# Designing a minibinder for the RimO TRAM domain

The target is the TRAM domain of RimO, the ribosomal protein uS12 methylthiotransferase of Saccharophagus degradans: KQKVGYEMDVIIDSIDGDIATGRTYADAPEIDGVVTFSGAAGMKVGEFSAVEITGSDDYDLTGIAVE

The starting binder is a 94-residue helical protein: SSVSMNQAMNVIKELASDAKTMGEIFNKFFSGNDEVLNRVISSPKKMELATTLITFMYKKKLEKEGKSKAEIERRAKQFEKDAKKVFAKLKSLQ

Modelled complex:
């Protein structure tokens, strides 16, 4: 919830079409969450992408790629 | 002006064939955050990306329920159509 509304850098773990999952590293002491986001077409596993975080549920985040 | 998550839930109830599930997915996707909701509906590109992700979430829910591939695709197509109508209505209220 604290990450909702922010853009975060996400390192991409997997891609299927326009949907990717990855991880972000926050400065908080919590465990980094898994981010699922749209707008990933053309990206590659292992790249960083800027993602606008739209929602959170425990440790799972949703988002949309920033340009 | 700004649209609230409560208004979004009412629009979903009116327009979506699977309103209960769409409401749950909207709540998860936006985390009840009106500011994020308004930023998304203000951008055609962000609405498109939001629609893509929430449709994916719907498909995953149906997969967990054991639905067939054919049924998932049929229901996801309807969900996507309904989500587009919901976003368009929300934009019009802004």
């Amino acid at each position: 919830k604290q990450k909702v509304g922010y853009e975060m850098d996400v390192i991409i773990d997997s891609i299927d079409g326009d949907i990717a999952t990855g991880r972000t590293y926050a400065d908080a002491p919590e465990i980094d969450g898994v981010v699922t986001f749209s707008g990933a077409a053309g990206m590659k596993v292992g790249e960083f992408s800027a993602v606008e975080i739209t929602g959170s549920d425990d440790y799972d985040l949703t988002g949309i790629a920033v340009e | 002006s700004s649209v609230s998550m409560n208004q979004a839930m009412n629009v979903i109830k009116e327009l979506a064939s699977d309103a209960k599930t769409m409401g749950e997915i909207f709540n998860k996707f936006f985390s009840g955050n009106d500011e994020v909701l308004n930023r998304v509906i203000s951008s055609p590109k962000k609405m498109e990306l939001a629609t893509t992700l929430i449709t994916f979430m719907y498909k995953k829910k149906l997969e967990k329920e054991g639905k067939s591939k054919a049924e998932i695709e049929r229901r996801a197509k309807q969900f996507e159509k309904d989500a587009k109508k919901v976003f368009a209505k929300l934009k019009s209220l802004q």

The site consists mostly of target strands, including I19, T36 to S38, E52 to D57 and T62 to A65, bordered by loop residues such as V4, G39 and E67. The binder faces it with helices 2, 3 and 4 and a loop. All structures and binding effects here are computed, with nothing measured. Each design modifies the incumbent, the best sequence so far, and is compared with it.

## K28Y+R39S

Problem: The binder's K28, in helix 2, forms a salt bridge with target D57. Its R39, in helix 3, pairs with target E52 and hydrogen-bonds to the G5 backbone. What happens when both become neutral?

Solution: The design ranks far lower, and the start remains the incumbent. No reliable bound structure emerges. Losing charge pairing with the acidic target is a plausible cause, though neither change is tested alone.

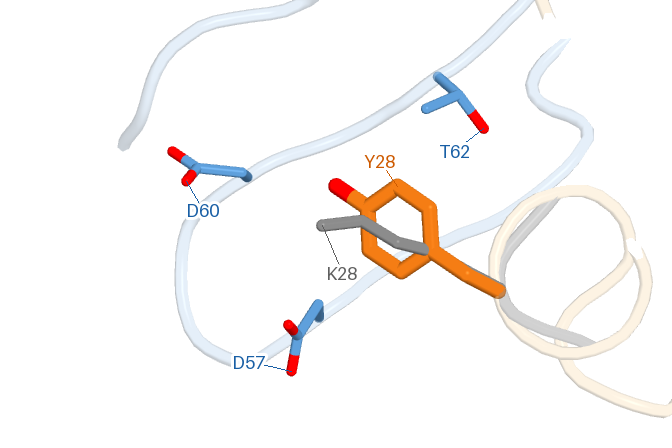
K28Y near target D57, D60 and T62, with the old side chain gray, the new one orange and target residues blue. These views use one predicted model apiece and draw its polar contacts as dashes; only those that persist from model to model count as bonds in the text.

## K45R

Problem: Binder K45, in helix 4, has no lasting contact with the target. Does a different positive side chain matter?

Solution: K45R is predicted to be advantageous and becomes the incumbent. R45 packs against target E67, forms a salt bridge with it and hydrogen-bonds to the A65 backbone. Arginine's broad guanidinium group probably engages acid and backbone together more easily than lysine's amine.

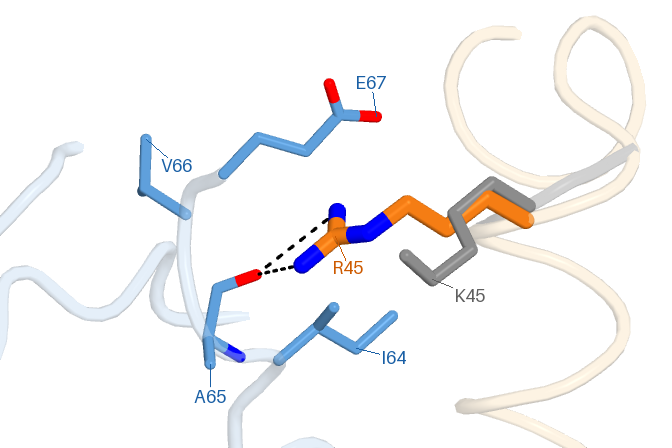
K45R beside target I64, A65, V66 and E67.

## E48R+F56W

Problem: In binder helix 4, E48 makes no steady target contact, while F56 rests on target I19 and T36. How do a charge reversal and a larger ring fare?

Solution: The pair scores above the incumbent, and both changes carry forward. W56 touches the same residues, binder L53 gains contact with I19, and R48 stays free of the target. Extra positive charge may suit this acidic domain, but the credit cannot be divided.

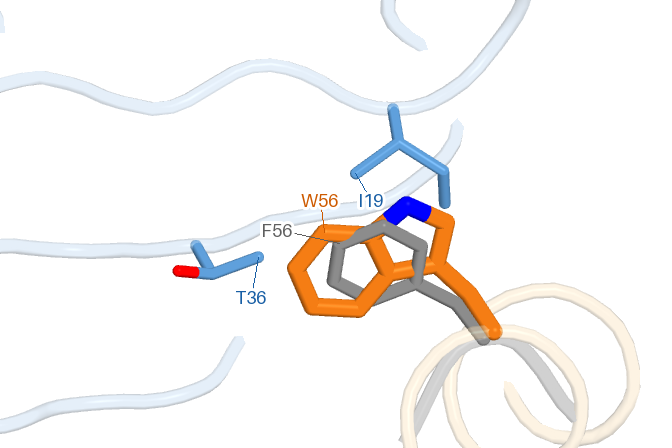
F56W with target I19 and T36.

## F29L

Problem: Binder F29, in helix 2, lays its ring on target T54, T62 and I64, while its backbone hydrogen-bonds to T54, G55 and T62. Can leucine do this job?

Solution: Predicted binding is much weaker, so F29 stays. L29 keeps the backbone bonds but loses the packing, and binder L53 loses contact with T36 and T62. The flat ring apparently covers this strand surface in a way leucine cannot.

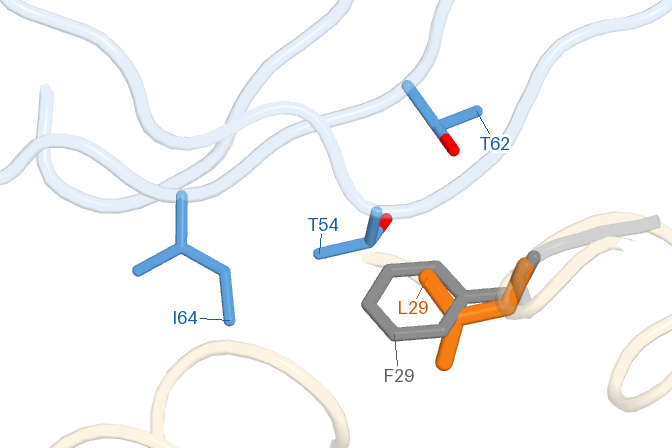
F29L with target T54, T62 and I64.

## E35R+W56F

Problem: Binder E35, in helix 3, holds no steady contact, and W56 lies on target I19 and T36. What follows from reversing another charge while restoring phenylalanine?

Solution: This design ranks higher and takes over, now carrying E35R, K45R and E48R. F56 keeps both contacts, and R35 only grazes target G5. The contacts explain little, although a more positive binder may again be favored.

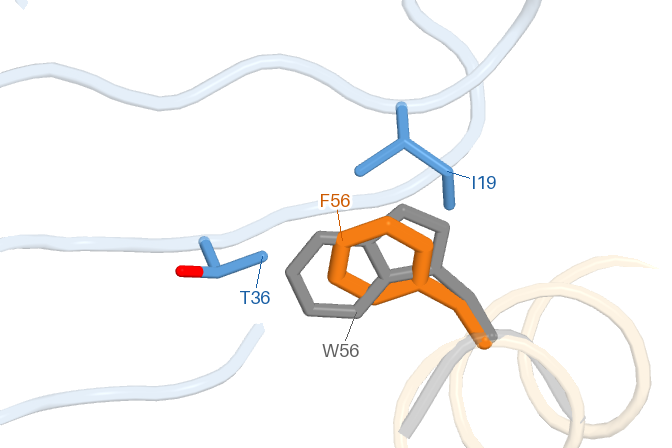
W56F with target I19 and T36.

## F29L+L49Y

Problem: Binder F29 covers target T54, T62 and I64. L49, in helix 4, sits against S38, G39 and I64, with its backbone bonded to S38. What if the first loses a ring and the second gains one?

Solution: The combination is predicted to be harmful and is dropped. Y49 preserves leucine's contacts and adds a hydrogen bond to the target's E67 backbone. L29 again loses its packing, the likelier source of the cost.

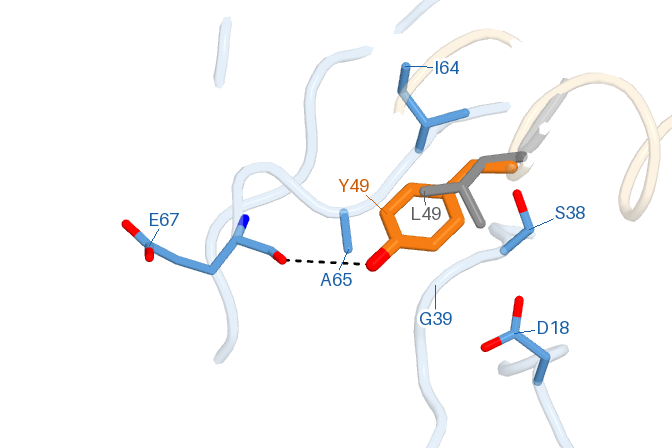
L49Y among target D18, S38, G39, I64, A65 and E67.

## L49I

Problem: Binder L49 touches target S38, G39 and I64. Is its isomer interchangeable with it?

Solution: L49I scores far below the incumbent, which stands. I49 retains those contacts, but around it binder F29 loses I64, T52 loses S38 and L53 loses T62, while K46 gains I64 and T52 gains I19. Branching next to the backbone may shift how the helix sits, though the contacts hardly explain so large a drop.

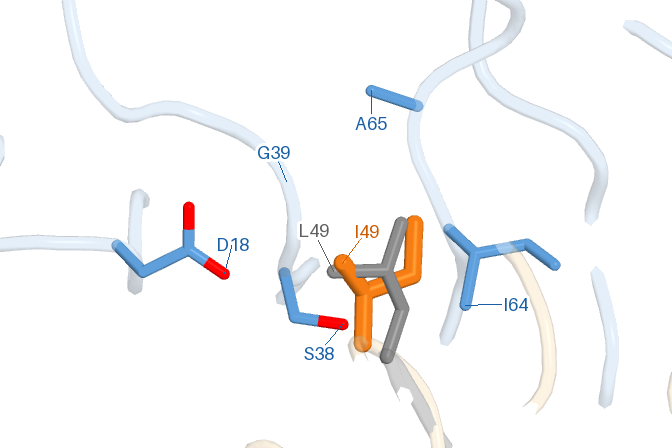
L49I among target D18, S38, G39, I64 and A65.

## K46Y+F56L

Problem: In helix 4, binder K46 forms a salt bridge with target E52, and F56 covers I19 and T36. How do tyrosine and leucine serve in their places?

Solution: The design ranks far lower and is discarded, with no dependable model of the complex. It removes both a charge partner for E52 and an aromatic ring, and either loss could be responsible.

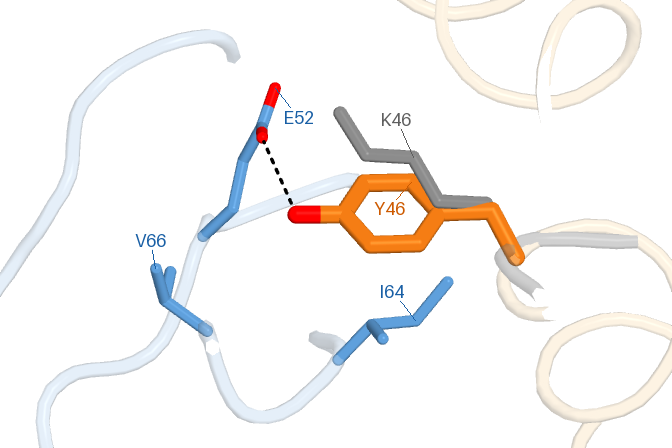
K46Y near target E52, I64 and V66.

## F29L+R45K

Problem: Binder F29 rests on target T54, T62 and I64, and R45 engages A65 and E67. What do leucine and lysine make of these sites?

Solution: Predicted binding is weaker, and neither change is kept. L29 holds on only through its backbone, while K45 merely brushes target V66 and E67. Both losses agree with the earlier single changes.

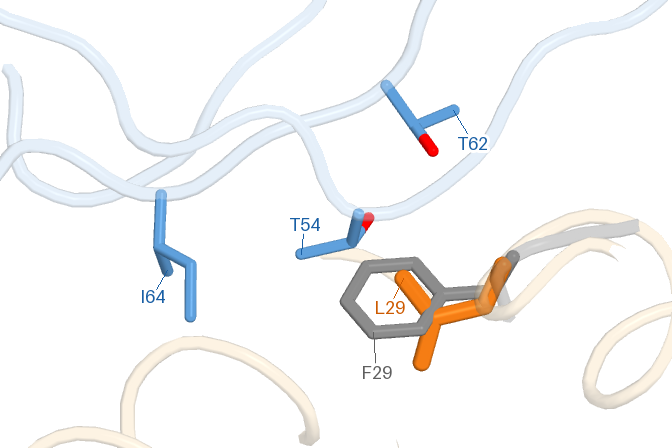
F29L against target T54, T62 and I64.

## R39N

Problem: Binder R39 reaches both target E52 and the G5 backbone. Is a shorter, neutral polar group enough?

Solution: R39N is predicted to be damaging, so arginine remains. N39 hydrogen-bonds to E52, but the salt bridge and the G5 bond disappear, as does binder M57's contact with T62. Both charge and reach probably matter here.

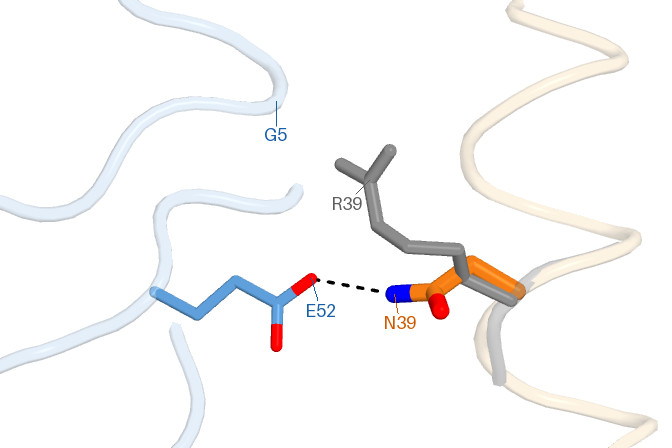
R39N with target G5 and E52.

## F56Y

Problem: Binder F56 lies against target I19 and T36. What does adding a hydroxyl do?

Solution: The change is predicted to be tolerated, ranking about level with the incumbent, which keeps its place. Y56 covers the same residues and adds no hydrogen bond. The ring seems to be what counts.

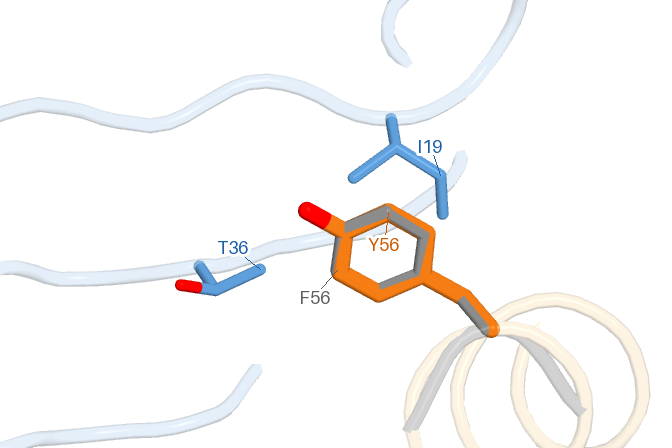
F56Y with target I19 and T36.

## S31Y+F56M

Problem: Binder S31, in the loop after helix 2, hydrogen-bonds to the target's S56 backbone, and F56 touches I19 and T36. How do a bulky loop residue and a flexible methionine fare?

Solution: The pair scores far below the incumbent and is set aside. Y31 trades the hydrogen bond for packing on target V4, and M56 reaches I19 but not T36. The backbone of binder F29 also loses its bond to T62. Either change could contribute.

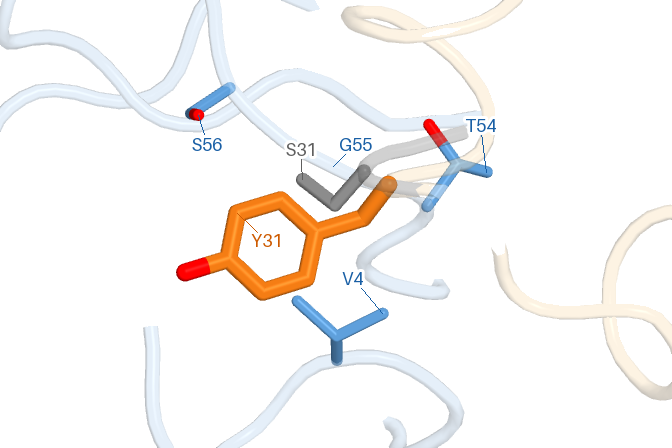
S31Y near target V4, T54, G55 and S56.

## F29N

Problem: Binder F29 packs against target T54, T62 and I64. Can a polar side chain work with those threonines instead?

Solution: The design ranks lower and is not adopted. N29 hydrogen-bonds to both threonines, but the packing and the G55 backbone bond are gone, and binder S31 lets go of S56. Polar bonds apparently do not replace the ring's coverage.

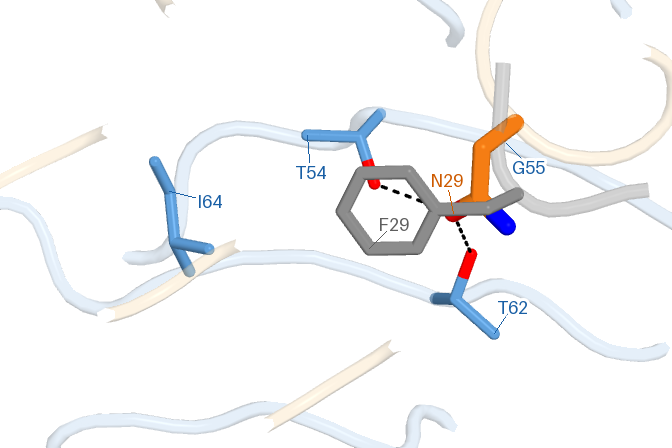
F29N with target T54, G55, T62 and I64.

## F29Y+L49F

Problem: Binder F29 lies on target T54, T62 and I64, and L49 on S38, G39 and I64. What if both grow?

Solution: Predicted binding is weaker, leaving the incumbent in place. Y29 still covers the threonines but loses I64, while F49 adds contact with target D18. Larger groups may compete for space around I64, though their separate effects are unknown.

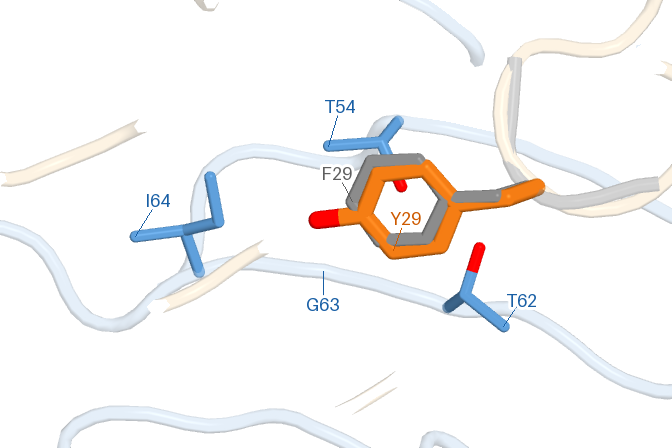
F29Y with target T54, T62, G63 and I64.

## L49R+L53F

Problem: Binder L49 contacts target S38, G39 and I64, and L53, a helical turn away, contacts T36 and T62. How does this patch take a charge and a ring?

Solution: The pair is predicted to be very harmful and is rejected. The complex cannot be modelled with confidence. Burying arginine or crowding the interface with phenylalanine could each explain this.

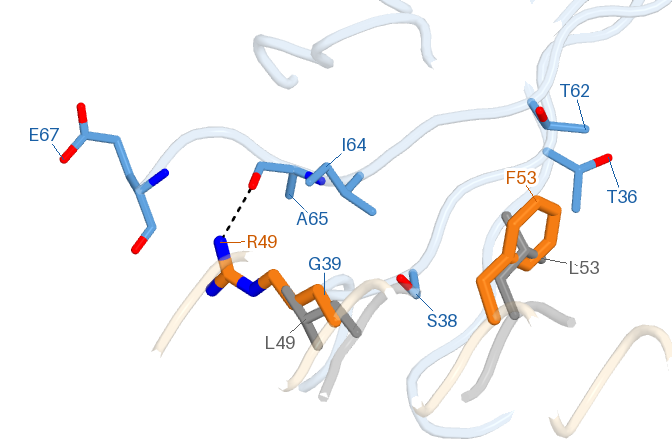
L49R+L53F with target T36, S38, G39, T62, I64, A65 and E67.

## R35Q+F56M

Problem: Binder R35 only skims target G5, whereas F56 packs against I19 and T36. What comes of glutamine and methionine here?

Solution: The design ranks far lower, so both changes are dropped. Q35 has no stable contact, and M56 again misses T36. Every design without an aromatic residue at 56 has fallen sharply, which implicates the ring, although each had a second change.

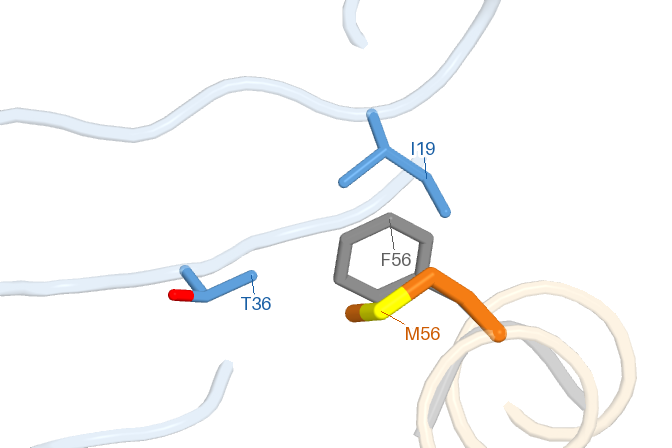
F56M with target I19 and T36.

## F29G+L49V

Problem: Binder F29 covers target T54, T62 and I64, while L49 meets S38, G39 and I64. What if both shrink?

Solution: This pair scores below the incumbent and goes no further. G29 keeps only its backbone bonds, and V49 retains leucine's contacts. The missing ring is a likely cost. The contacts do not explain why the drop is milder than for F29L or L49I alone.

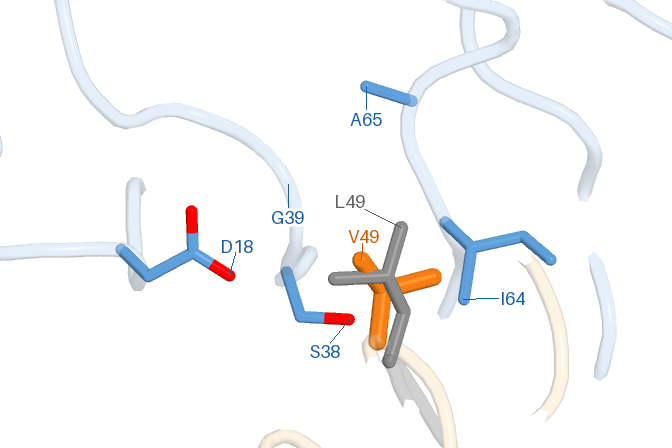
L49V among target D18, S38, G39, I64 and A65.

## F29S+K46R

Problem: Binder F29 packs against target T54, T62 and I64, and K46 pairs with E52. How do serine and arginine compare?

Solution: The design ranks lower, and the incumbent holds. R46 preserves the salt bridge, though binder R39 loses its bond to G5. S29 keeps the backbone bonds without the packing, which again points to the missing ring.

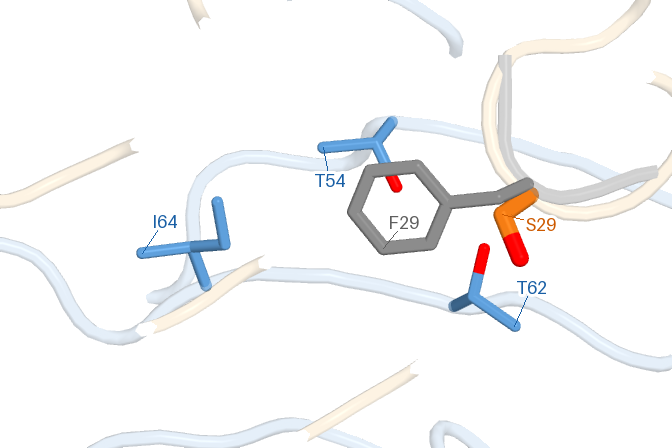
F29S with target T54, T62 and I64.

## The best design

The best design carries E35R+K45R+E48R. It ranks far higher than the start, and its interface is predicted with confidence.

Its sequence is: SSVSMNQAMNVIKELASDAKTMGEIFNKFFSGNDRVLNRVISSPRKMRLATTLITFMYKKKLEKEGKSKAEIERRAKQFEKDAKKVFAKLKSLQ

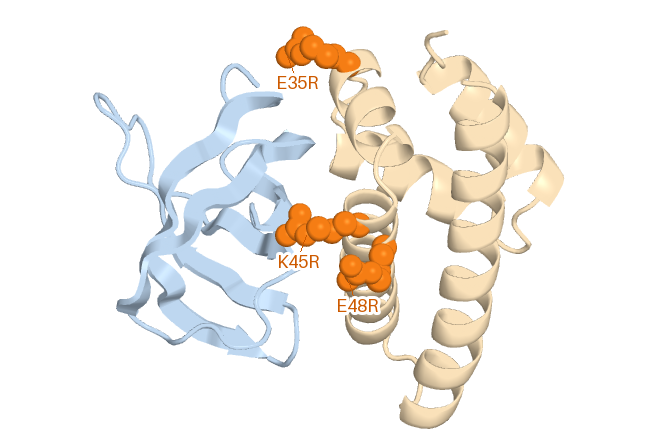
The final complex, with the target pale blue, the binder pale orange and side chains that differ from the start as orange spheres.

## What this target wants

The predictions favor a nonpolar center on the target's strands. Binder position 29 prefers phenylalanine over target T54, T62 and I64. Position 56 appears to need an aromatic ring on I19 and T36, with tyrosine about as good as phenylalanine. Leucines at 49 and 53 complete the patch in the best design, although 53 was never changed alone.

Around this center, the predictions favor positive side chains. Binder R45 engages target E67 and A65, R39 and K46 pair with E52, and K28 pairs with D57. The evidence is clearest for arginine at 39 and 45. Arginines at 35 and 48 arrived alongside other changes and touch the target little or not at all, so their benefit is less certain.

The predictions argue against replacing F29, putting isoleucine at 49, removing the ring at 56 or neutralizing the partners of the target's acids. They also caution against trusting a similar side chain simply because it keeps the same contacts.